# Side-chain variants of a minibinder against 3-deoxy-manno-octulosonate cytidylyltransferase

The starting design was an 89-residue helical minibinder, modelled against the bacterial enzyme 3-deoxy-manno-octulosonate cytidylyltransferase. Every structure and binding outcome here was computed, with no experimental measurement behind it.

Target sequence: MKTVAIIQARMNSERLPGKTLFQISGRPVLQYIIDRLIHCDGIAEIVVATSVMAENDAVDFYCIERKIACHRGPEEDVAKRFIEVLEKYGYESFVRVNGDSPLIDQRLISKGIKIFFNKNYDLVTNVFPRTYPKGQSVEVIKAESFKAAYSKMEEKDDKEHITRYFYSHSNEYEIFNFESGNYYGDIQLSVDTPRDMRVFENIIKKMDRSHWEYSYEDILRIYQNMTE

Starting design: MSEEELKKMAKQVEAALKSLIAFIMYDPDEEEVKEKAKEIKEDKDYQKDLEKELKEYMKAYGVKKVTVGDYFLALQKAVKKWFERKEKQ

Co-folded model of the target and the binder:
């Protein structure tokens, strides 16, 4: 069973402008995400979804050069960008991937995909509630459920945060959440600020193998040794 | 481009510069960031490097109009070069 991974990315970050293509150890943040998704069982297609605004031309150019599919849609309606990708590719499900998670463990994504195809869920997640570190979020979403939900989204926040509608109407959907066993939800591995980018860089510098060979547990061990 | 649009772009570029300084200097306070930003912006080697990076980006990607996104990429390279030069002094 196969699905499409859709990376939500744009250059216009308020706290860290240009972070999508900011280079750490010679590699853009976006490329770290792509590298991990390439090594993810169950992903048939990787699509970078960004806006039509000129600021994101650089994202599109990067994808063309690297032969990565890039979709461009409305700036304000993030959910519409996802709808447009789903209409083009036709997969039963999709994985929503945030552009701020360069250390996403692809093994967690594969787990979410397997759970999704084992039973007929609308959404398989690991953030409802969160037990994994921030930056290890997995959301596998049924395409038809998302399309139906989109027609009901009236609030700007639902369209900006595309899974918000599911969580705020959770009694209307079949949602499965998987947990880490220990609580790591206060650990920040996603990149929102310059301080987060420093942490990310320091983690990468401790790796002597390809970065995608490190699980979230391996990354946690590196992170915890740094904070001492 | 309108006066409002120019002001918006200038704010975005200033925010990007300050974010880069904060990343490189390891936890500077706001005043250190402001003073460093002024020092960098006034440096003629930095100005020359920034102009060069913008021209190379425009040529490599065939763009005819600089956007704030293009400016972010050029800025990253020019600011890093400025800090590298200062380390060698």
């Amino acid at each position: 069973m196969k699905t499409v991974a859709i990376i939500q990315a744009r250059m216009n970050s308020e706290r860290l402008p240009g972070k999508t293509l900011f280079q750490i150890s010679g590699r853009p943040v976006l490329q770290y995400i792509i590298d991990r998704l390439i090594h993810c069982d169950g992903i048939a297609e990787i699509v970078v979804a960004t806006s039509v605004m000129a600021e994101n031309d650089a994202v599109d150019f990067y994808c063309i050069e690297r032969k990565i599919a890039c979709h461009r849609g409305p700036e304000e309606d993030v959910a519409k960008r996802f709808i447009e990708v789903l209409e083009k590719y036709g997969y039963e499900s999709f994985v929503r991937v945030n552009g701020d998670s360069p250390l996403i463990d692809q093994r967690l994504i594969s787990k979410g995909i397997k759970i999704f195809f084992n039973k007929n869920y609308d959404l398989v997640t690991n953030v409802f509630p969160r037990t994994y570190p921030k930056g290890q979020s997995v959301e596998v979403i049924k395409a038809e459920s998302f399309k139906a939900a989109y027609s009901k989204m009236e609030e700007k926040d639902d369209k900006e945060h595309i899974t918000r509608y599911f969580y705020s109407h959770s009694n209307e959907y079949e949602i499965f959440n998987f947990e880490s066993g220990n609580y790591y939800g206060d650990i920040q591995l996603s990149v929102d600020t310059p301080r987060d980018m420093r942490v990310f860089e320091n983690i990468i510098k401790k790796m002597d193998r390809s970065h995608w060979e490190y699980s979230y547990e391996d990354i946690l061990r590196i992170y915890q040794n740094m904070t001492e | 481009m309108s006066e409002e649009e120019l002001k918006k772009m200038a704010k975005q570029v200033e925010a990007a510069l300050k974010s880069l300084i904060a990343f490189i200097m390891y936890d500077p306070d706001e005043e250190e960031v402001k003073e460093k930003a002024k020092e960098i912006k006034e440096d003629k080697d930095y100005q020359k490097d920034l102009e060069k990076e913008l021209k190379e980006y425009m040529k490599a990607y065939g763009v005819k109009k600089v956007t704030v996104g293009d400016y972010f990429l050029a800025l990253q390279k020019a600011v890093k070069k400025w800090f590298e030069r200062k380390e060698k002094q």

Binder helices 1 and 4 lay against the target's loop residues between M11 and I24, where binder L20, F23 and Q76 gathered around target F22. Helix 1 and the following loop also reached the target helix carrying P194, R195 and R198. Elsewhere, binder Y61, V63, T67 and V68 covered a helical patch formed by target A54, E55 and F61. Each variant was made from the running best and compared with it.

## F23L

F23L, in binder helix 1, ranked worse than the starting design and was dropped. The phenylalanine had nestled among target F22, I24, P194, M197 and R198, whereas the leucine variant could not be placed with confidence. The smaller side chain probably could not span this pocket between loop and helix.

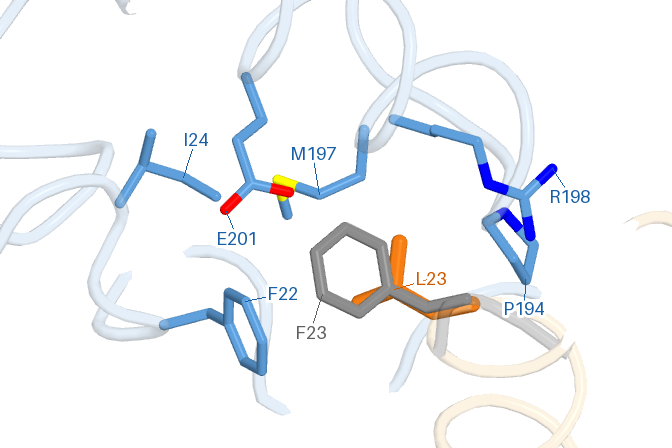
F23L is shown with target F22, I24, P194, M197 and R198, with the old side chain in gray, the new one in orange and target residues in blue. The close-ups each come from a single predicted structure, whose polar contacts are dashed; only those that persist from model to model count as bonds in the text.

## V68F

With V68F in helix 4, the modelled interaction got much stronger, and this variant became the running best. Valine had rested against target E55, while phenylalanine reached target P17, whose nonpolar ring is likely a better partner for a hydrophobic side chain. Binder F72 also gained contact with target F22, although binder S19 lost its hydrogen bond to the backbone of target R15.

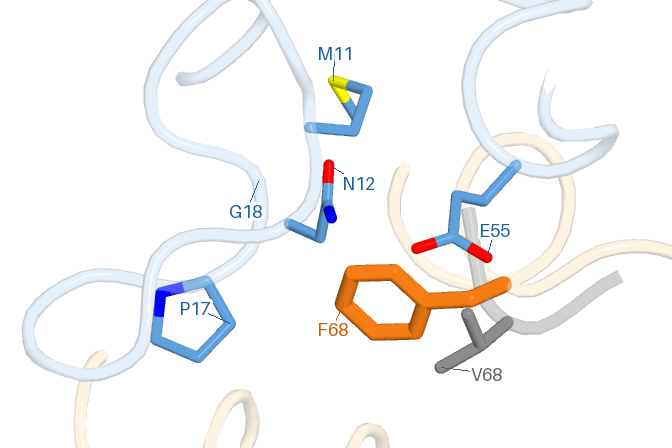
V68F is shown with target M11, P17, G18 and E55.

## Y61E

Y61E, in helix 3, was predicted to impair binding severely and was not kept. The tyrosine had lain against target F61 and hydrogen-bonded to target E65. Glutamate gave up these contacts and put a negative charge near E65, which probably repelled it. Binder K8 gained a salt bridge to target E55, but binder Q76 lost its packing against target Q23, and binder K80 its hydrogen bond there.

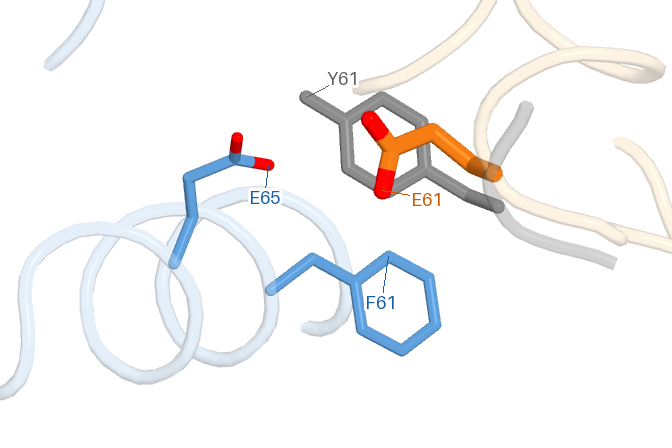
Y61E is shown beside target F61 and E65.

## Q76L

The modelled interface deteriorated sharply with Q76L in helix 4. Glutamine had contacted target F22 and Q23 and hydrogen-bonded to the Q23 backbone. Leucine is shorter and cannot form that bond, but no reliable bound arrangement emerged to show which difference mattered. Q76 stayed.

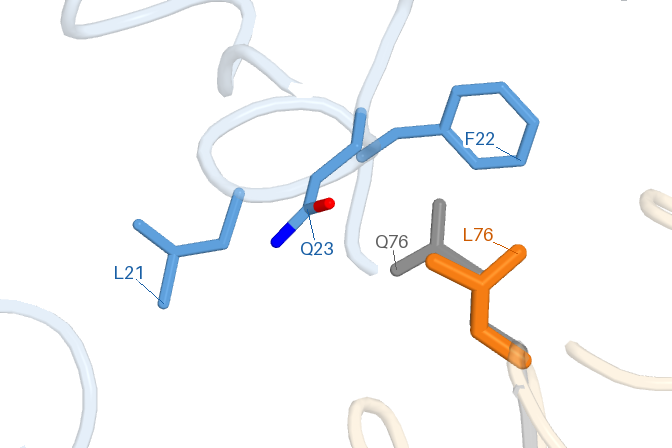
Q76L is shown with target L21, F22 and Q23.

## Y61L

Y61L ranked far worse than the running best. Leucine still touched target F61 from helix 3, but the hydrogen bond to target E65 disappeared, as did a salt bridge between binder D27 and target R198. Together with Y61E, this suggested that the site favored tyrosine's combination of an aromatic ring and a hydroxyl group.

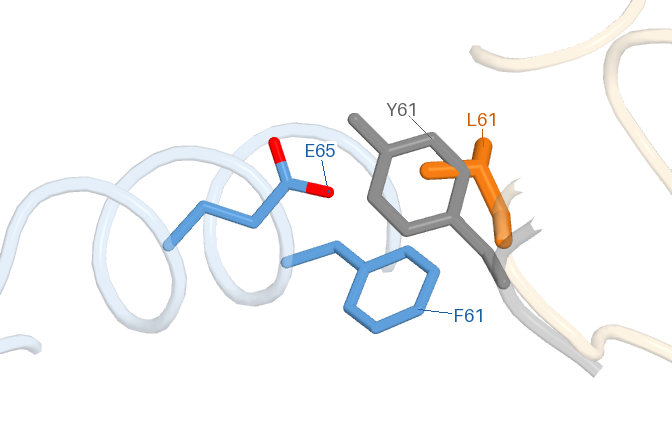
Y61L is shown next to target F61 and E65.

## A15L

A15L, in helix 1, made the modelled interaction weaker and was set aside. Alanine had only grazed target P17, and leucine made fuller contact. However, binder Y26 came away from target R198, and binder K80 lost its hydrogen bond to the target Q23 backbone. The extra bulk may have shifted the binder at the expense of more distant contacts.

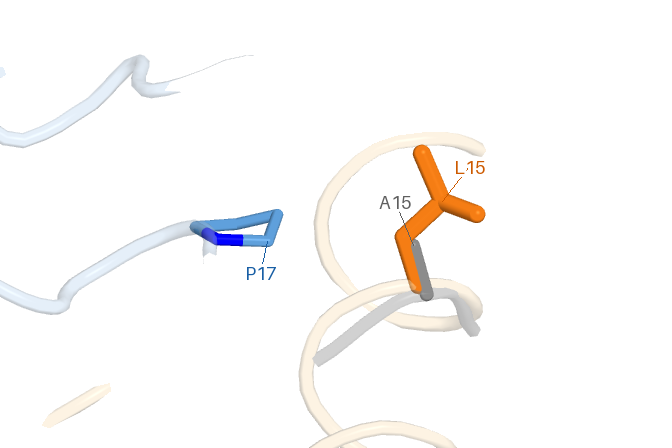
A15L is shown beside target P17.

## F72Y+Q76N

The helix 4 pair F72Y+Q76N was predicted to impair binding greatly, and neither mutation was kept. Tyrosine preserved the phenylalanine's contacts with target M11, G18 and F22. Asparagine, a carbon shorter than glutamine, scarcely reached target F22 and Q23 and lost the backbone hydrogen bond. Binder T67 gained a hydrogen bond to the target A54 backbone, while binder D27 lost its salt bridge to target R198. Reduced reach at position 76 was a plausible cause, but neither mutation was tested alone.

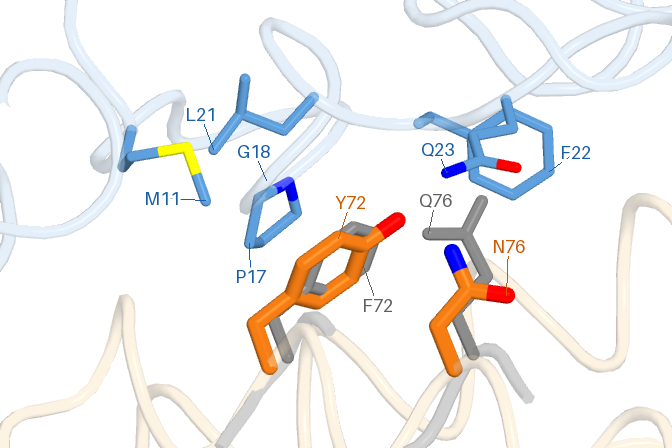
F72Y+Q76N is shown with target M11, G18, F22 and Q23.

## Y57F

With Y57F in helix 3, the modelled interface deteriorated markedly, so tyrosine stayed. It had only brushed target A58 and F61, and phenylalanine packed more fully against F61. Elsewhere, target R198 lost its contacts with binder A22, Y26 and D27 and bonded to the backbone of binder I24 instead. The local contacts did not explain why removing a hydroxyl cost so much.

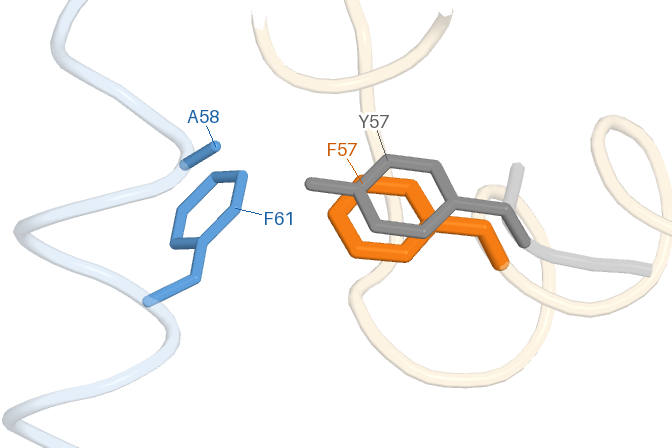
Y57F is shown with target A58 and F61.

## G69Y

G69Y, in helix 4, ranked far worse and was discarded. Glycine had sat just within reach of target M11, E55 and A58, and the tyrosine variant had no dependable placement on the target. There was probably too little room for a large ring where the helix passed this surface.

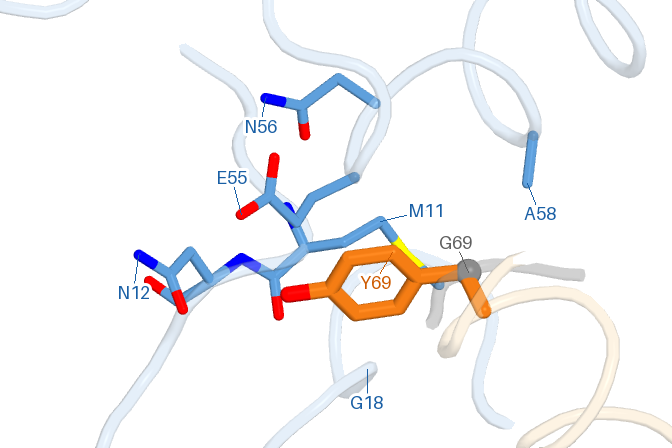
G69Y is shown among target M11, N12, G18, E55 and A58.

## A15W

The modelled interaction got much weaker with A15W. Tryptophan extended from helix 1 onto target E14 and P17, well beyond alanine's light touch. Meanwhile, binder Q76 lost its packing against target F22 and Q23, and binder D27 its salt bridge to target R198. As with leucine, added local contact seemed to disturb the wider fit, and alanine was retained.

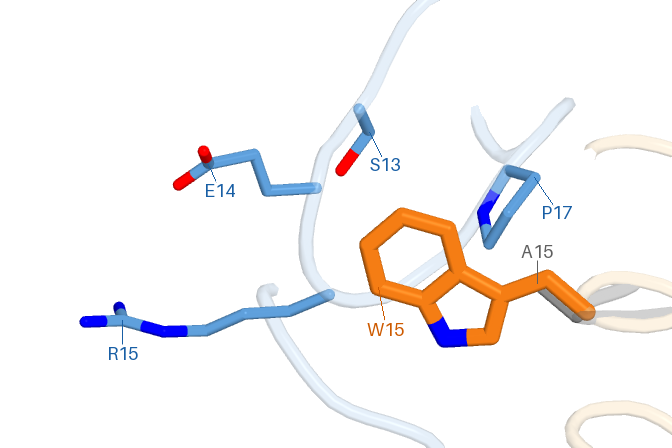
A15W is shown with target S13, E14, R15 and P17.

## K80D

K80D, in helix 4, was predicted to impair binding and was not carried forward. Lysine had hydrogen-bonded to the backbone of target Q23, whereas aspartate made no lasting contact. The likely reason was that aspartate is much shorter and cannot donate a hydrogen bond to a backbone carbonyl.

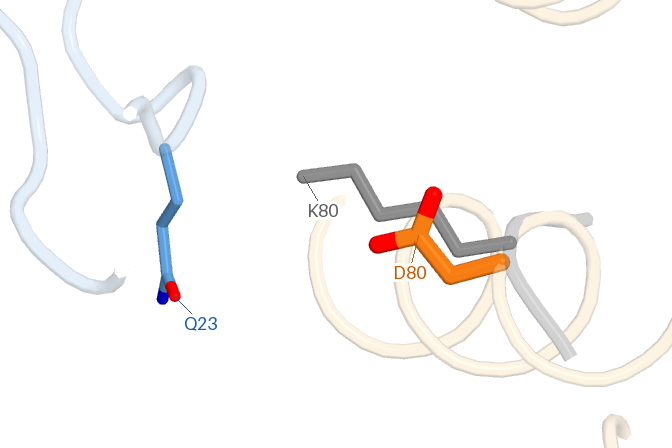
K80D is shown beside target Q23.

## L73S

L73S, also in helix 4, ranked worse than the running best. Leucine had leaned on target L21, and the small, polar serine found no stable partner. Binder D27 also lost its salt bridge to target R198, and binder K80 its hydrogen bond to target Q23. The hydrophobic contact may have helped to seat the helix.

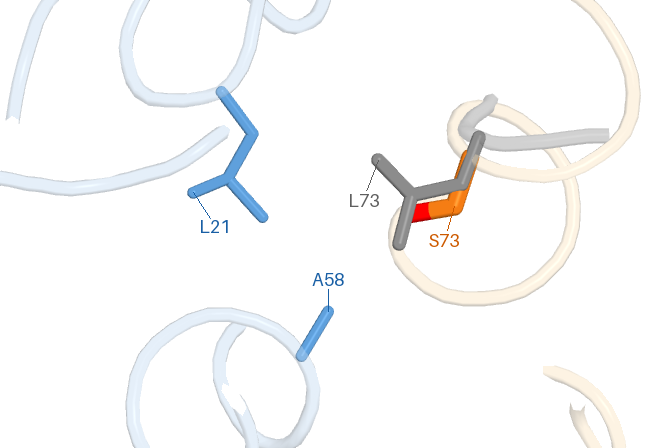
L73S is shown with target L21 and A58.

## S19N

The modelled interface improved with S19N in helix 1, which joined V68F in the running best. Serine had been only skimming target R15, L16, P17 and P194. Asparagine hydrogen-bonded to the R15 backbone and packed against L16 and P194, so its longer polar side chain apparently suited the gap. Binder A15 and F68 gained packing against target P17 and G18, respectively, and binder Q76 bonded to the target L21 backbone. Binder Y26 lost contact with target R198.

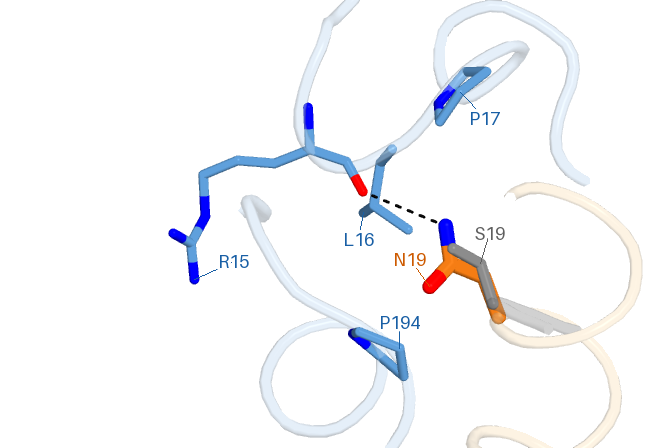
S19N is shown with target R15, L16, P17 and P194.

## A60K

A60K, in helix 3, left the modelled interaction essentially unchanged, and the running best stood. Alanine had made no consistent contact, while lysine formed a salt bridge with target E65. Target R198 also switched its hydrogen bond from the backbone of binder A22 to that of binder I24. Charge pairs at an interface edge compete with water, which may explain the lack of gain.

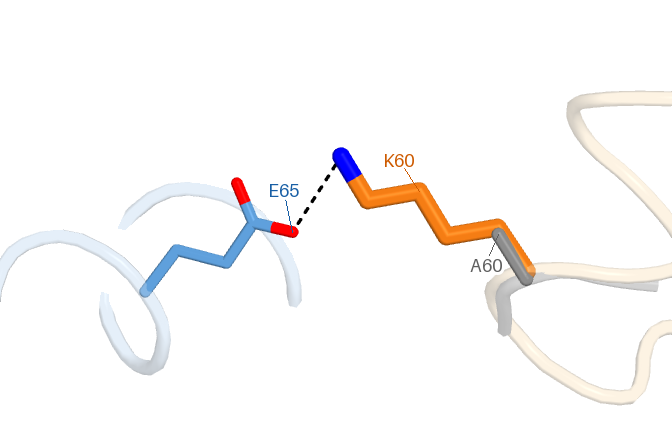
A60K is shown beside target E65.

## Q76F

Q76F ranked about level with the running best and was not adopted. Phenylalanine kept helix 4 in contact with target F22 and Q23 but gave up glutamine's hydrogen bonds to the backbone of target L21 and Q23. Aromatic packing may have compensated. Alongside the earlier leucine and asparagine variants, this suggested that reach mattered more here than polarity alone.

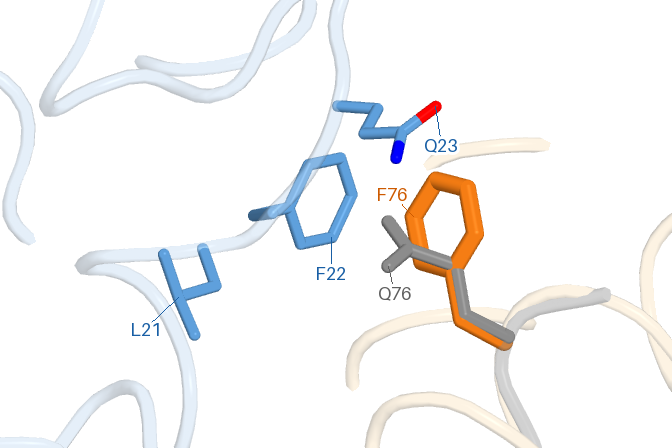
Q76F is shown with target L21, F22 and Q23.

## Y26G+A60K

Y26G+A60K was predicted to improve binding, and both mutations entered the running best. In the loop after helix 1, Y26 no longer had a steady target partner, and glycine lightly touched target R198. Binder K60 again paired with target E65, while binder Q12 lost a hydrogen bond to target E55. Since A60K alone had been neutral, the gain appeared to need Y26G, by itself or together with the lysine. Glycine may have eased the loop's conformation, though the contacts gave no clear explanation.

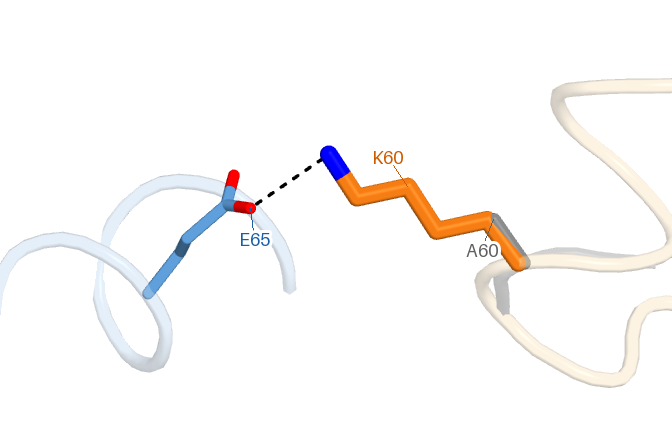
The A60K mutation of Y26G+A60K is shown with target E65.

## K60R

K60R made no appreciable difference to the modelled interface, so lysine stayed. Arginine preserved the salt bridge from helix 3 to target E65, and binder Q12 regained its hydrogen bond to target E55. Either long, positive side chain seemed to serve.

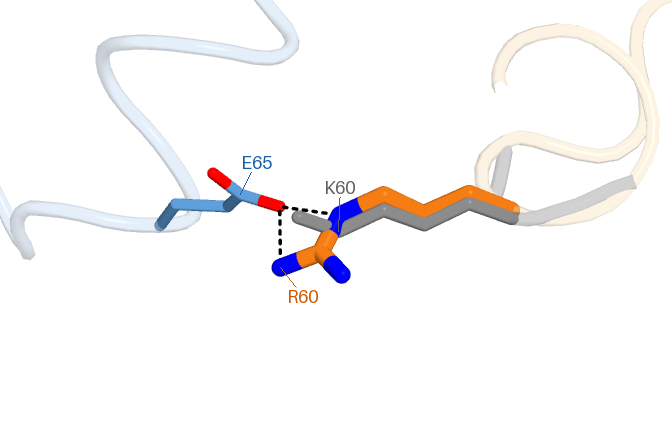
K60R is shown next to target E65.

## N19I

With N19I in helix 1, the modelled interaction became far weaker, and asparagine was retained. Isoleucine contacted target L16, P17 and P194 but could not supply the hydrogen bond to the target R15 backbone. Packing of binder A15 against target P17 and of binder F68 against target G18 was also lost. With serine apparently too short, the site seemed to favor both reach and a polar tip.

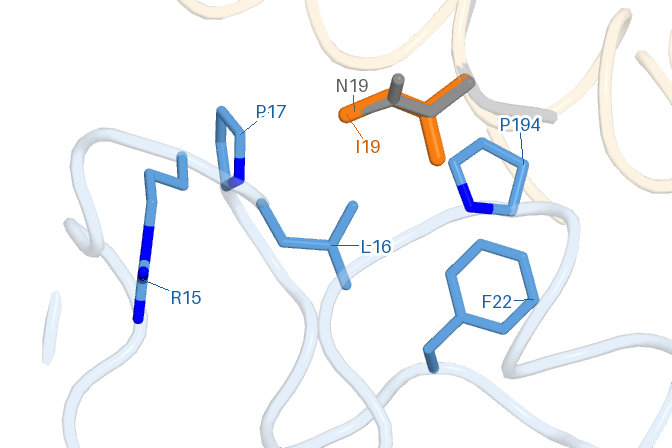
N19I is shown with target R15, L16, P17 and P194.

## S19N+Y26G+A60K+V68F

The best design overall carried S19N+Y26G+A60K+V68F. It ranked far better than the start, and its interface was predicted with confidence.

Final design: MSEEELKKMAKQVEAALKNLIAFIMGDPDEEEVKEKAKEIKEDKDYQKDLEKELKEYMKKYGVKKVTFGDYFLALQKAVKKWFERKEKQ

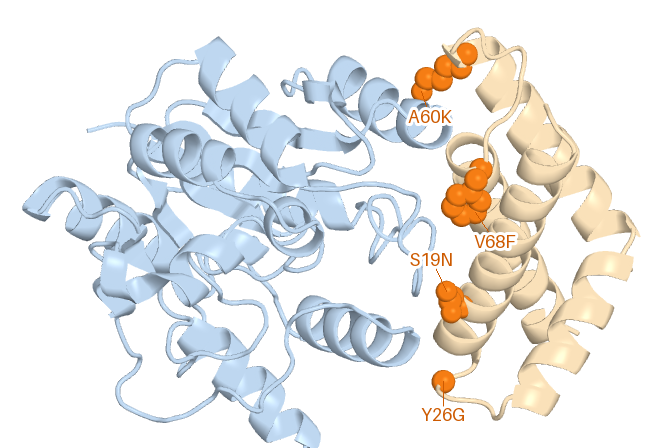
The whole final complex is shown with the target in pale blue, the binder in pale orange and the side chains that differ from the start as orange spheres.

## What the predictions favor for this target

Along the target loop from M11 to I24, the predictions favor aromatic and hydrophobic packing. Binder F23 bridges target F22 and I24 to the helix around M197, binder F68 covers target P17 and G18, and binder L73 meets target L21. Binder F72 also lies on this loop, though its contribution was never isolated.

The loop's backbone calls for polar side chains long enough to reach it: asparagine at binder position 19 for target R15, and lysine at 80 for target Q23. Binder position 76 accepts glutamine or phenylalanine.

Facing target F61 and E65, the predictions favor tyrosine at binder positions 57 and 61. Lysine or arginine at 60 can pair with target E65, but a gain appeared only alongside glycine at binder position 26.

The binder changes to avoid are added bulk at 15 and 69, acidic residues at 61 and 80, leucine at 23, 61 or 76, isoleucine at 19, phenylalanine at 57 and serine at 73. Extra local packing often came with losses elsewhere, so each new contact is best judged against the whole modelled interface.